A binder for this site had to satisfy two kinds of chemistry side by side. The target, an MmcQ/YjbR family DNA-binding protein from Nocardia, presented tryptophan, methionine and leucine side chains, which favor shelter from water, among charged and polar groups that need new partners when water is displaced. Every structure and every verdict on binding here came from computation, not measurement.

The target sequence was: MTATGDDVRSYALALPATTEEFAWGMPIFKVERRLFLTLPEDETSMAVRCPVVDRDELVQAEPDKFWIAGHEANNPWVRVRLAALDDLAEMRDIVLDSWRLAAPASLVADTVEAS

The starting design, an 86-residue minibinder, was: PISVRQFADRLGRIADEYEDDIEEGALWWIGALKVGDEALAEKYRAAFLETAEKIIAKHPEARELIERYIAQIEAGEFVPDEEDAQ

Predicted structure:
């Protein structure tokens, strides 16, 4: 089952303390006040936080799924082609990893324990 | 000249609720300038200025800091973050 922007939005908004707003010409998602996810353009892709070293490894291993936007070359963000993901579970793991990077440490600890 | 992180930190002391937004917006604008994508740079410049106006309307004391930083970006003076330079 191929993930869509609506699937991404639905999952993200179910995460603790997560909100959506429209800014910078696109839907953006924050945990508390920190950005962790965007749905640019026609929502066929998403951008998520990812440490640069890990991002470079993902792009090398799975270039059909992941790429680096040129203007984000030095930023810890990766672009994800939603239609290339194996299933919804893969989409959810990617979004959750980004949420964990942005969320306050206490919120992350509470969420891990509750899962 | 100051780095993006220094700008965001100083703005956060005035307008905490905008600290992350302005940092990411500045990185997007600067990143577009660095790759020479003029259309994208103008898109992010316009969005940055719009956000700046919102911040200044709510926090008038942020005006000087924001306007000086806009001028720095437009002059092409990009300073790496000190923490990244370790």
């Amino acid at each position: 089952m191929t993930a869509t922007g609506d699937d991404v939005r639905s999952y993200a908004l179910a995460l603790p303390a997560t909100t959506e707003e429209f800014a910078w010409g696109m839907p953006i998602f924050k945990v508390e006040r920190r950005l962790f996810l965007t749905l640019p353009e026609d929502e066929t892709s998403m951008a998520v936080r990812c440490p640069v070293v890990d991002r470079d490894e993902l792009v090398q291993a799975e270039p059909d799924k992941f790429w680096i936007a040129g203007h984000e070359a030095n930023n810890p963000w990766v672009r994800v082609r939603l239609a290339a993901l194996d299933d919804l579970a893969e989409m959810r793991d990617i979004v959750l990893d980004s949420w964990r990077l942005a969320a306050p440490a206490s919120l992350v600890a509470d969420t891990v324990e509750a899962s | 000249p100051i780095s993006v992180r220094q700008f965001a930190d100083r703005l956060g002391r005035i307008a905490d609720e905008y600290e992350d937004d302005i940092e990411e917006g500045a990185l997007w604008w600067i990143g577009a300038l660095k790759v020479g994508d003029e259309a994208l740079a103008e898109k992010y410049r316009a969005a940055f200025l719009e956000t700046a106006e919102k911040i200044i309307a709510k926090h008038p004391e942020a005006r000087e800091l924001i306007e000086r930083y806009i001028a720095q970006i437009e002059a092409g003076e990009f300073v790496p973050d000190e923490e990244d330079a370790q």

The target's strands carried Met26, Lys30, Arg34, Leu35, Arg49 and Trp77, while its loops supplied Trp24, Arg33, His71, Glu72 and Asn75. The binder met them with its second and third helices. Each mutant was made from, and compared with, the best design up to that point, called the baseline. All swaps were in the binder.

The first mutant had glutamine in place of Trp28, on the second helix, and ranked far lower than the starting design. The tryptophan had rested against the target's Trp24, Met26 and Leu35 and formed a hydrogen bond with its Glu72. With glutamine, no reliable bound arrangement emerged. The starting sequence may have depended on the large ring to cover that nonpolar patch.

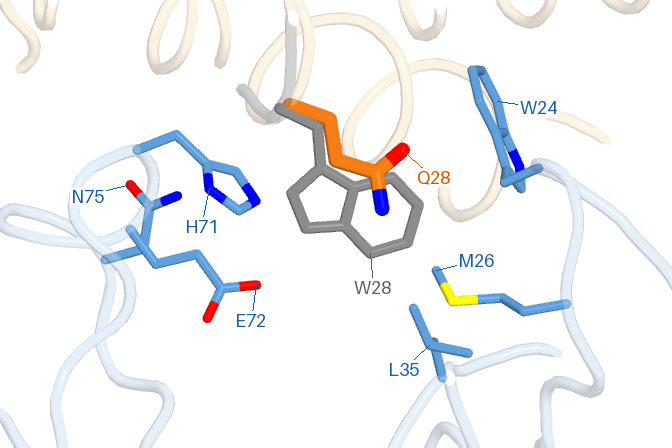
Glutamine in place of Trp28, laid onto the earlier pose near target Trp24, Met26, Leu35 and Glu72, with the old side chain gray, the new one orange and target residues blue. These views use one predicted model apiece and draw its polar contacts as dashes; some don't hold up in repeat predictions, and the text doesn't count them.

Phenylalanine in place of Glu24, asparagine in place of Leu27 and glutamine in place of Leu40 together ranked higher, and became the baseline. On the second helix, Phe24 lay against target Leu35, Arg49 and Trp77, giving up the glutamate's salt bridge to that arginine and hydrogen bond to that tryptophan. Binder Asn27 added a hydrogen bond to target Asn75, which leucine had only leaned on, while Gln40 on the third helix kept the contact with target His71. The aromatic ring and the new hydrogen bond were both plausible contributors, but their effects could not be separated.

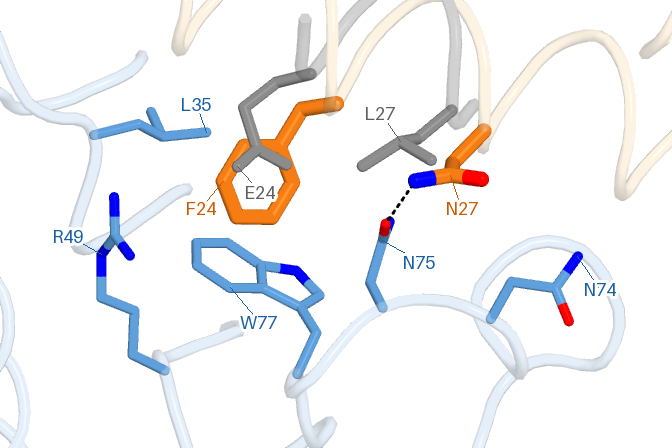
Phenylalanine in place of Glu24 and asparagine in place of Leu27, with target Leu35, Arg49, Asn75 and Trp77.

A mutant with glycine in place of Asp20, glutamate in place of Asp21 and alanine in place of Val35 ranked far lower. It could not be placed on the target with any certainty. Of these second-helix residues, Asp20 had formed salt bridges with target Arg34 and Arg49 and a hydrogen bond to the backbone of target Leu35. Asp21 had paired with target Lys30, while Val35 only grazed target Gly70 and His71. Losing the well-connected carboxylate at position 20 was a likely cause, though unproven, and glycine also tends to destabilize helices.

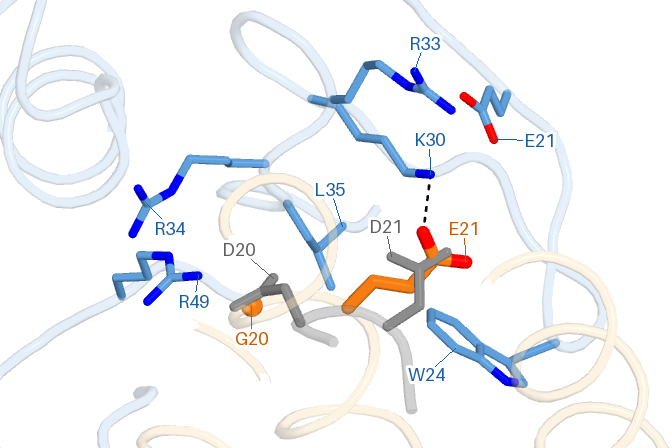
Glycine in place of Asp20 and glutamate in place of Asp21, with target Lys30, Arg34, Leu35 and Arg49.

Tryptophan in place of Asp21, histidine in place of Lys34 and isoleucine in place of Val35 ranked far lower as a set, and gave no dependable model of the complex. Binder Asp21 had sat near the like charge of target Glu21, but it had also made the salt bridge to target Lys30, which tryptophan cannot supply. The other two residues had only brushed the target's loops. Suspicion therefore fell on lost charge or added bulk at position 21, without that swap being isolated.

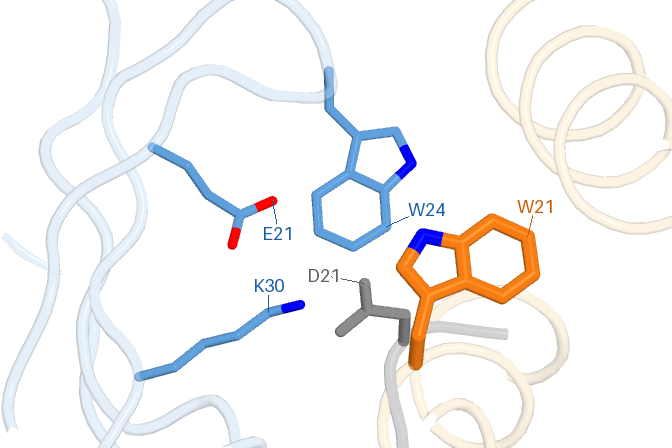
Tryptophan in place of Asp21, with target Glu21, Trp24 and Lys30.

With isoleucine in place of Tyr44, on the third helix, the design ranked lower. Tyrosine had lain against target His71 and hydrogen bonded to it, whereas the shorter, nonpolar isoleucine made no lasting contact. The binder shifted, and its Asp20 lost the bond to the backbone of target Leu35. The tyrosine seemed to help set the position of the whole binder.

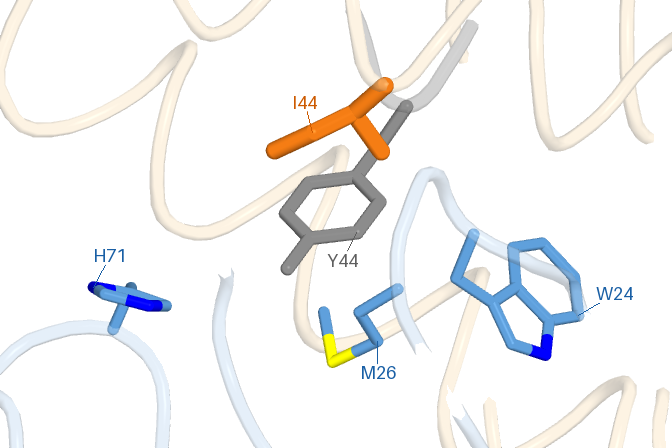
Isoleucine in place of Tyr44, with target Trp24, Met26 and His71.

The next mutant combined methionine in place of Asp20, tyrosine in place of Lys34 and glycine in place of Gln40, and it ranked far lower. Its position on the target was left unresolved. Methionine had no charge to offer target Arg34 and Arg49, and glycine had no side chain to meet target His71. The result again suggested a need for binder Asp20, although the accompanying swaps could have shared the blame.

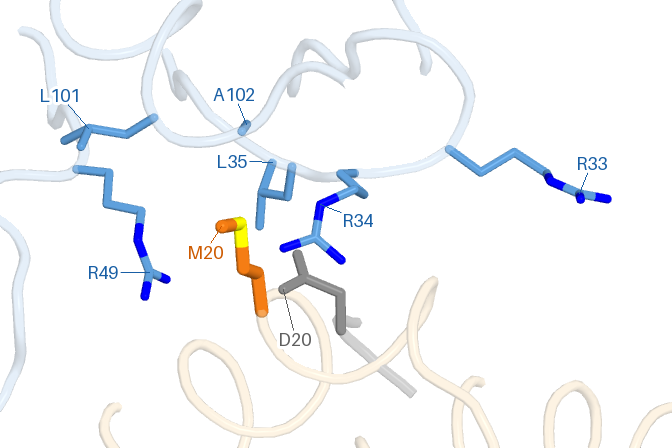
Methionine in place of Asp20, with target Arg33, Arg34, Leu35 and Arg49.

Glutamine in place of Trp28 came up again, now on the baseline containing Phe24, and it ranked higher and was carried forward. Gln28 hydrogen bonded to target His71 and Glu72, while binder Phe24 took over the tryptophan's contacts with target Trp24 and Met26 and left target Arg49. Binder Gln40 lost its contact with target His71, and Tyr44 its hydrogen bond there. A reasonable reading was that phenylalanine now covered the nonpolar patch, freeing position 28 to serve the polar loop. The same swap had given opposite results in two backgrounds.

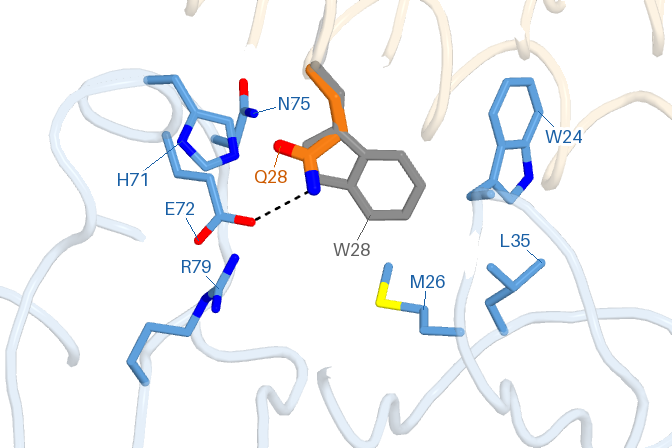
Glutamine in place of Trp28, with target Trp24, Met26, His71 and Glu72.

Serine in place of Glu17, on the second helix, ranked lower. Both side chains touched target Arg33, so the contacts did not explain the drop. Glutamate's length or its general attraction to a positive neighbor may have mattered.

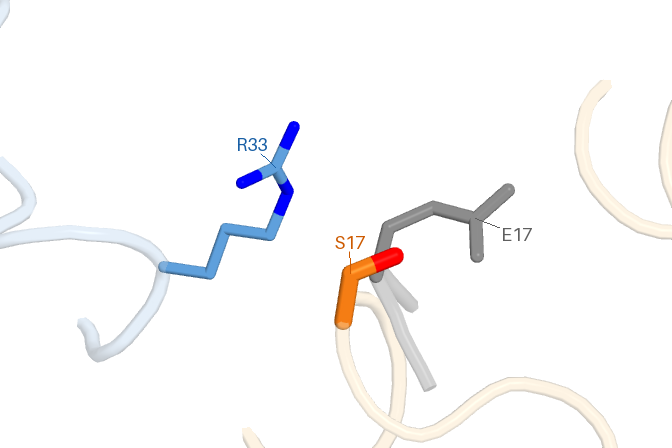
Serine in place of Glu17, with target Arg33.

Leucine in place of Gly25 moved the design higher in the ranking, making a new baseline. Glycine had scarcely reached target Trp24 from the second helix, but leucine settled against its ring. Binder Asp21 also met that ring and was no longer close to target Glu21, and a backbone hydrogen bond appeared between binder Asn27 and target Asn75. Binder Phe24 lost touch with target Met26. Better burial of the tryptophan probably helped, as might leucine's greater preference for a helix.

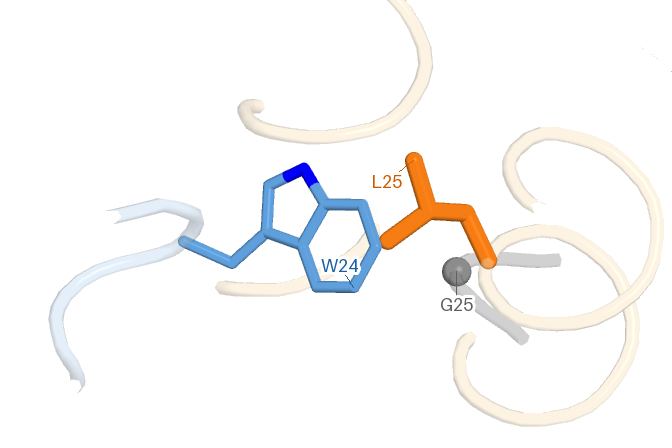
Leucine in place of Gly25, with target Trp24.

The mutant carrying methionine in place of Phe24 ranked far lower. Methionine reached the same target residues, Trp24, Leu35 and Trp77, yet binder Asp20 lost its salt bridge to target Arg34, and the backbone bond between binder Asn27 and target Asn75 disappeared. A flat, rigid ring perhaps seated the helix in a way that a flexible chain could not, supporting polar contacts on either side.

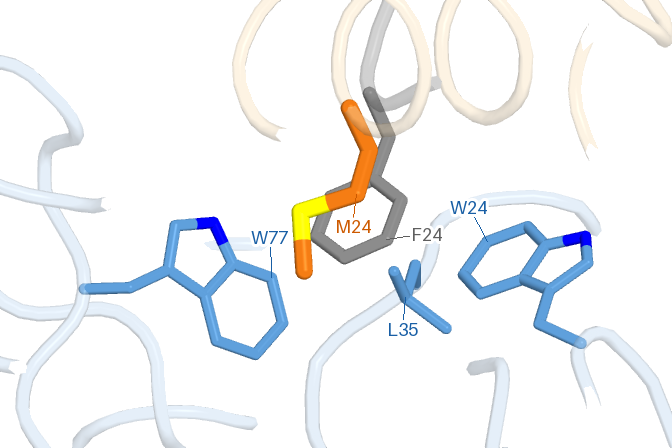
Methionine in place of Phe24, with target Trp24, Leu35 and Trp77.

A lower ranking followed from aspartate in place of Lys43, on the third helix. Lysine had made only glancing contact with target Trp24, and aspartate made none that persisted, which explained little. The charge reversal may have unsettled an already acidic binder, and aspartate is also a poorer helix former.

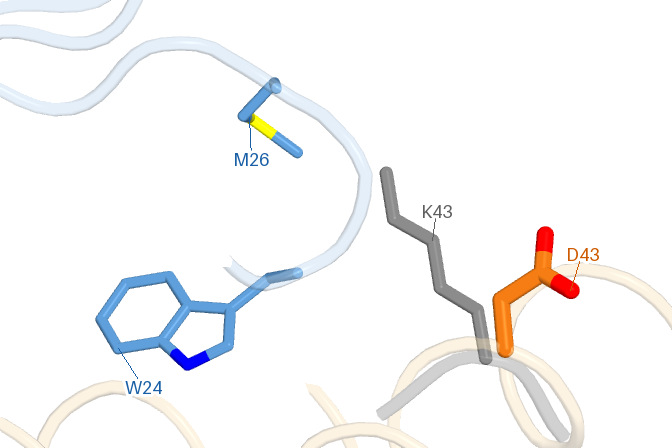
Aspartate in place of Lys43, with target Trp24 and Met26.

Glutamine in place of Ala32, on the second helix, ranked far lower. Alanine had hardly met target His71, while glutamine pressed against it and formed a hydrogen bond. However, binder Gln28 lost its close fit against that histidine, and both Gln28 and Asn27 lost hydrogen bonds with target Asn75. The larger side chain apparently won its contact by crowding a more useful arrangement.

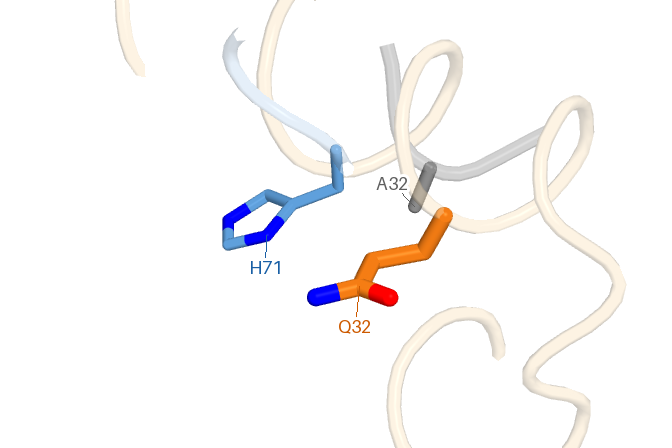
Glutamine in place of Ala32, with target His71.

With phenylalanine in place of Leu25, the mutant ranked far below the baseline. The ring reached target Met26 as well as Trp24, but the binder shifted. Its Asp21 and Phe24 came away from that tryptophan, and its Asn27 lost the backbone bond with target Asn75. Taken with glycine and leucine, this suggested a best size at position 25, enough to reach the target without displacing neighbors.

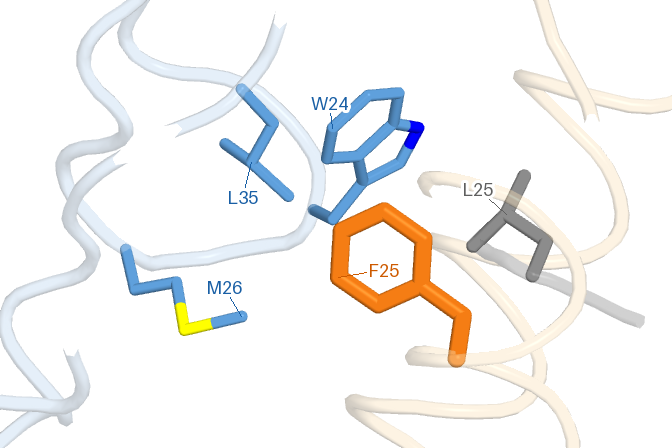
Phenylalanine in place of Leu25, with target Trp24, Met26 and Leu35.

Aspartate in place of Asn27 ranked about level with the baseline, which kept its asparagine. The similarly shaped aspartate preserved the contact and backbone hydrogen bond with target Asn75, although binder Gln28 lost its own bond to that residue. The position appeared to tolerate either an amide or an acid.

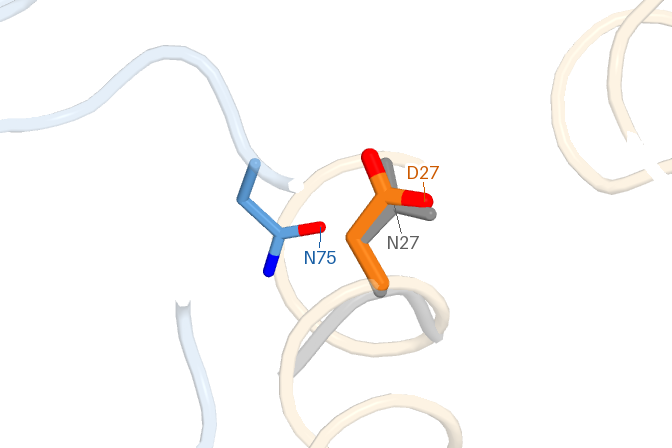
Aspartate in place of Asn27, with target Asn75.

Isoleucine in place of Phe24, asparagine in place of Gln28 and phenylalanine in place of Tyr44 produced a mutant that ranked far lower. Ile24 no longer reached target Trp77. Asn28 kept a hydrogen bond to target Asn75 but lost those to target His71 and Glu72, while Phe44 stayed against the histidine as tyrosine had. Shorter reach at positions 24 and 28 was a plausible explanation, though no single swap could be held responsible.

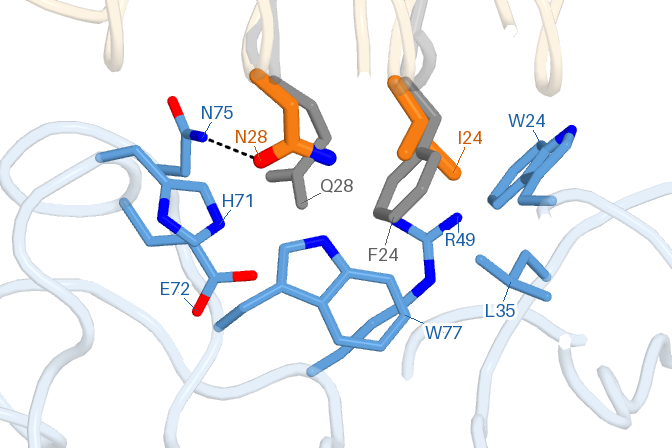
Isoleucine in place of Phe24 and asparagine in place of Gln28, with target Trp24, Leu35, His71, Glu72, Asn75 and Trp77.

The design ranked lower with phenylalanine in place of Glu17. The ring lay alongside target Arg33 just as glutamate had, leaving no clear cause in the contacts. Like serine, it removed a negative charge beside an arginine, and extra bulk evidently did not compensate.

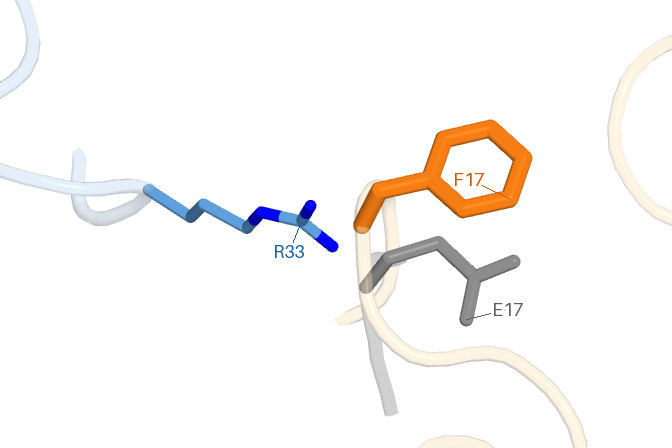
Phenylalanine in place of Glu17, with target Arg33.

Histidine in place of Gln40 left the ranking essentially unchanged and was not kept. Either side chain rested against target His71, suggesting that this third-helix contact did not depend on glutamine's particular chemistry.

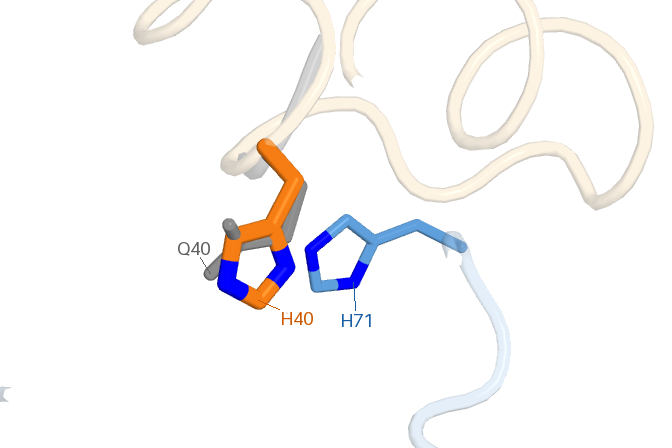
Histidine in place of Gln40, with target His71.

Aspartate in place of Glu17 ranked far lower. The charge was preserved, but the snug contact with target Arg33 gave way to a backbone hydrogen bond. Binder Glu19 was drawn in, meeting that arginine and pairing with target Lys30 while approaching the like charge of target Glu21. Farther off, binder Asn27, Gln40 and Ala47 lost interactions with target Asn75, His71 and Trp24, respectively. Charge alone was thus insufficient at position 17, and glutamate's extra length probably counted too.

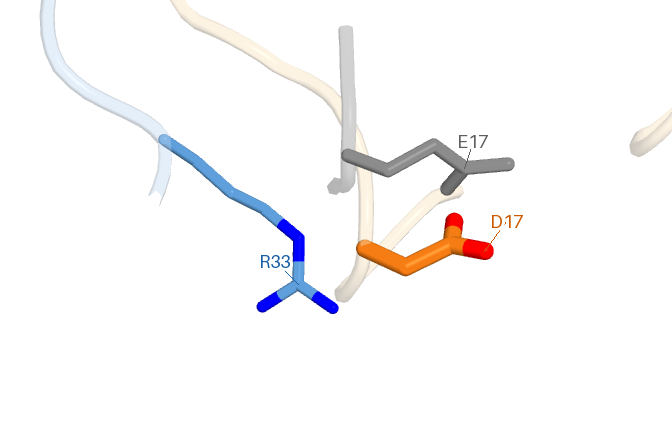
Aspartate in place of Glu17, with target Arg33.

A mutant with asparagine in place of Asp20, leucine in place of Phe24 and aspartate in place of Asn27 ranked far lower, and no trustworthy complex was predicted. The swap at position 27 had been neutral alone, which pointed toward the other two. Asparagine lacked the charge for salt bridges with target Arg34 and Arg49, and leucine lacked the ring that had spanned target Trp24, Leu35 and Trp77. Either loss, or the combination, could have been responsible.

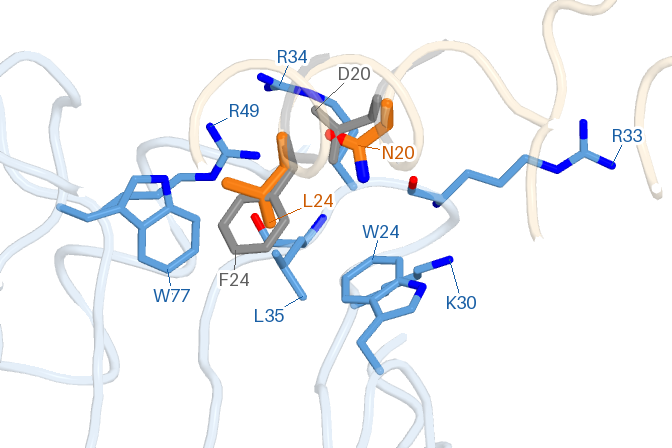
Asparagine in place of Asp20 and leucine in place of Phe24, laid onto the earlier pose near target Trp24, Arg34, Leu35, Arg49 and Trp77.

The best design overall was the baseline established by leucine in place of Gly25, which also carried Phe24, Asn27, Gln28 and Gln40. It ranked far higher than the starting design, and its interface was predicted with confidence.

Its sequence was: PISVRQFADRLGRIADEYEDDIEFLANQWIGALKVGDEAQAEKYRAAFLETAEKIIAKHPEARELIERYIAQIEAGEFVPDEEDAQ

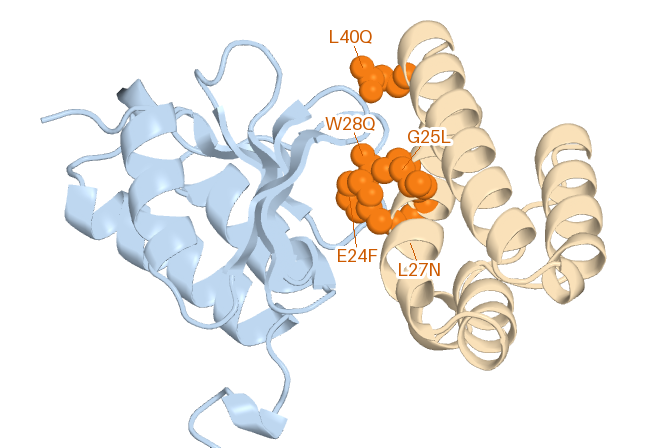
The whole final complex, with the target pale blue, the binder pale orange and the side chains that differ from the start as orange spheres.

The predictions favored a binder whose second helix ran from acidic through nonpolar to polar side chains, matching the target along its length. At the acidic end, Asp20 bridged target Arg34 and Arg49, while Asp16 and Asp21 paired with target Arg33 and Lys30, respectively. Glutamate was preferred at position 17 over serine, phenylalanine and aspartate. Every mutant that replaced Asp20 or Asp21 ranked far lower, although each also carried other swaps.

In the middle, the predictions favored phenylalanine at position 24 across target Trp24, Leu35 and Trp77, with a medium-sized leucine at 25. With that ring present, glutamine at 28 suited target His71, Glu72 and Asn75, beside asparagine or aspartate at 27. The third helix gave support through Tyr44 and either glutamine or histidine at 40 against target His71, and Ala47 against target Trp24. The changes to avoid were extra bulk at 32, a phenylalanine at 25, loss of the rings at 24 or 44, and aspartate at 43. For predicted binding, a new contact was worth having only if it outweighed what it disturbed elsewhere.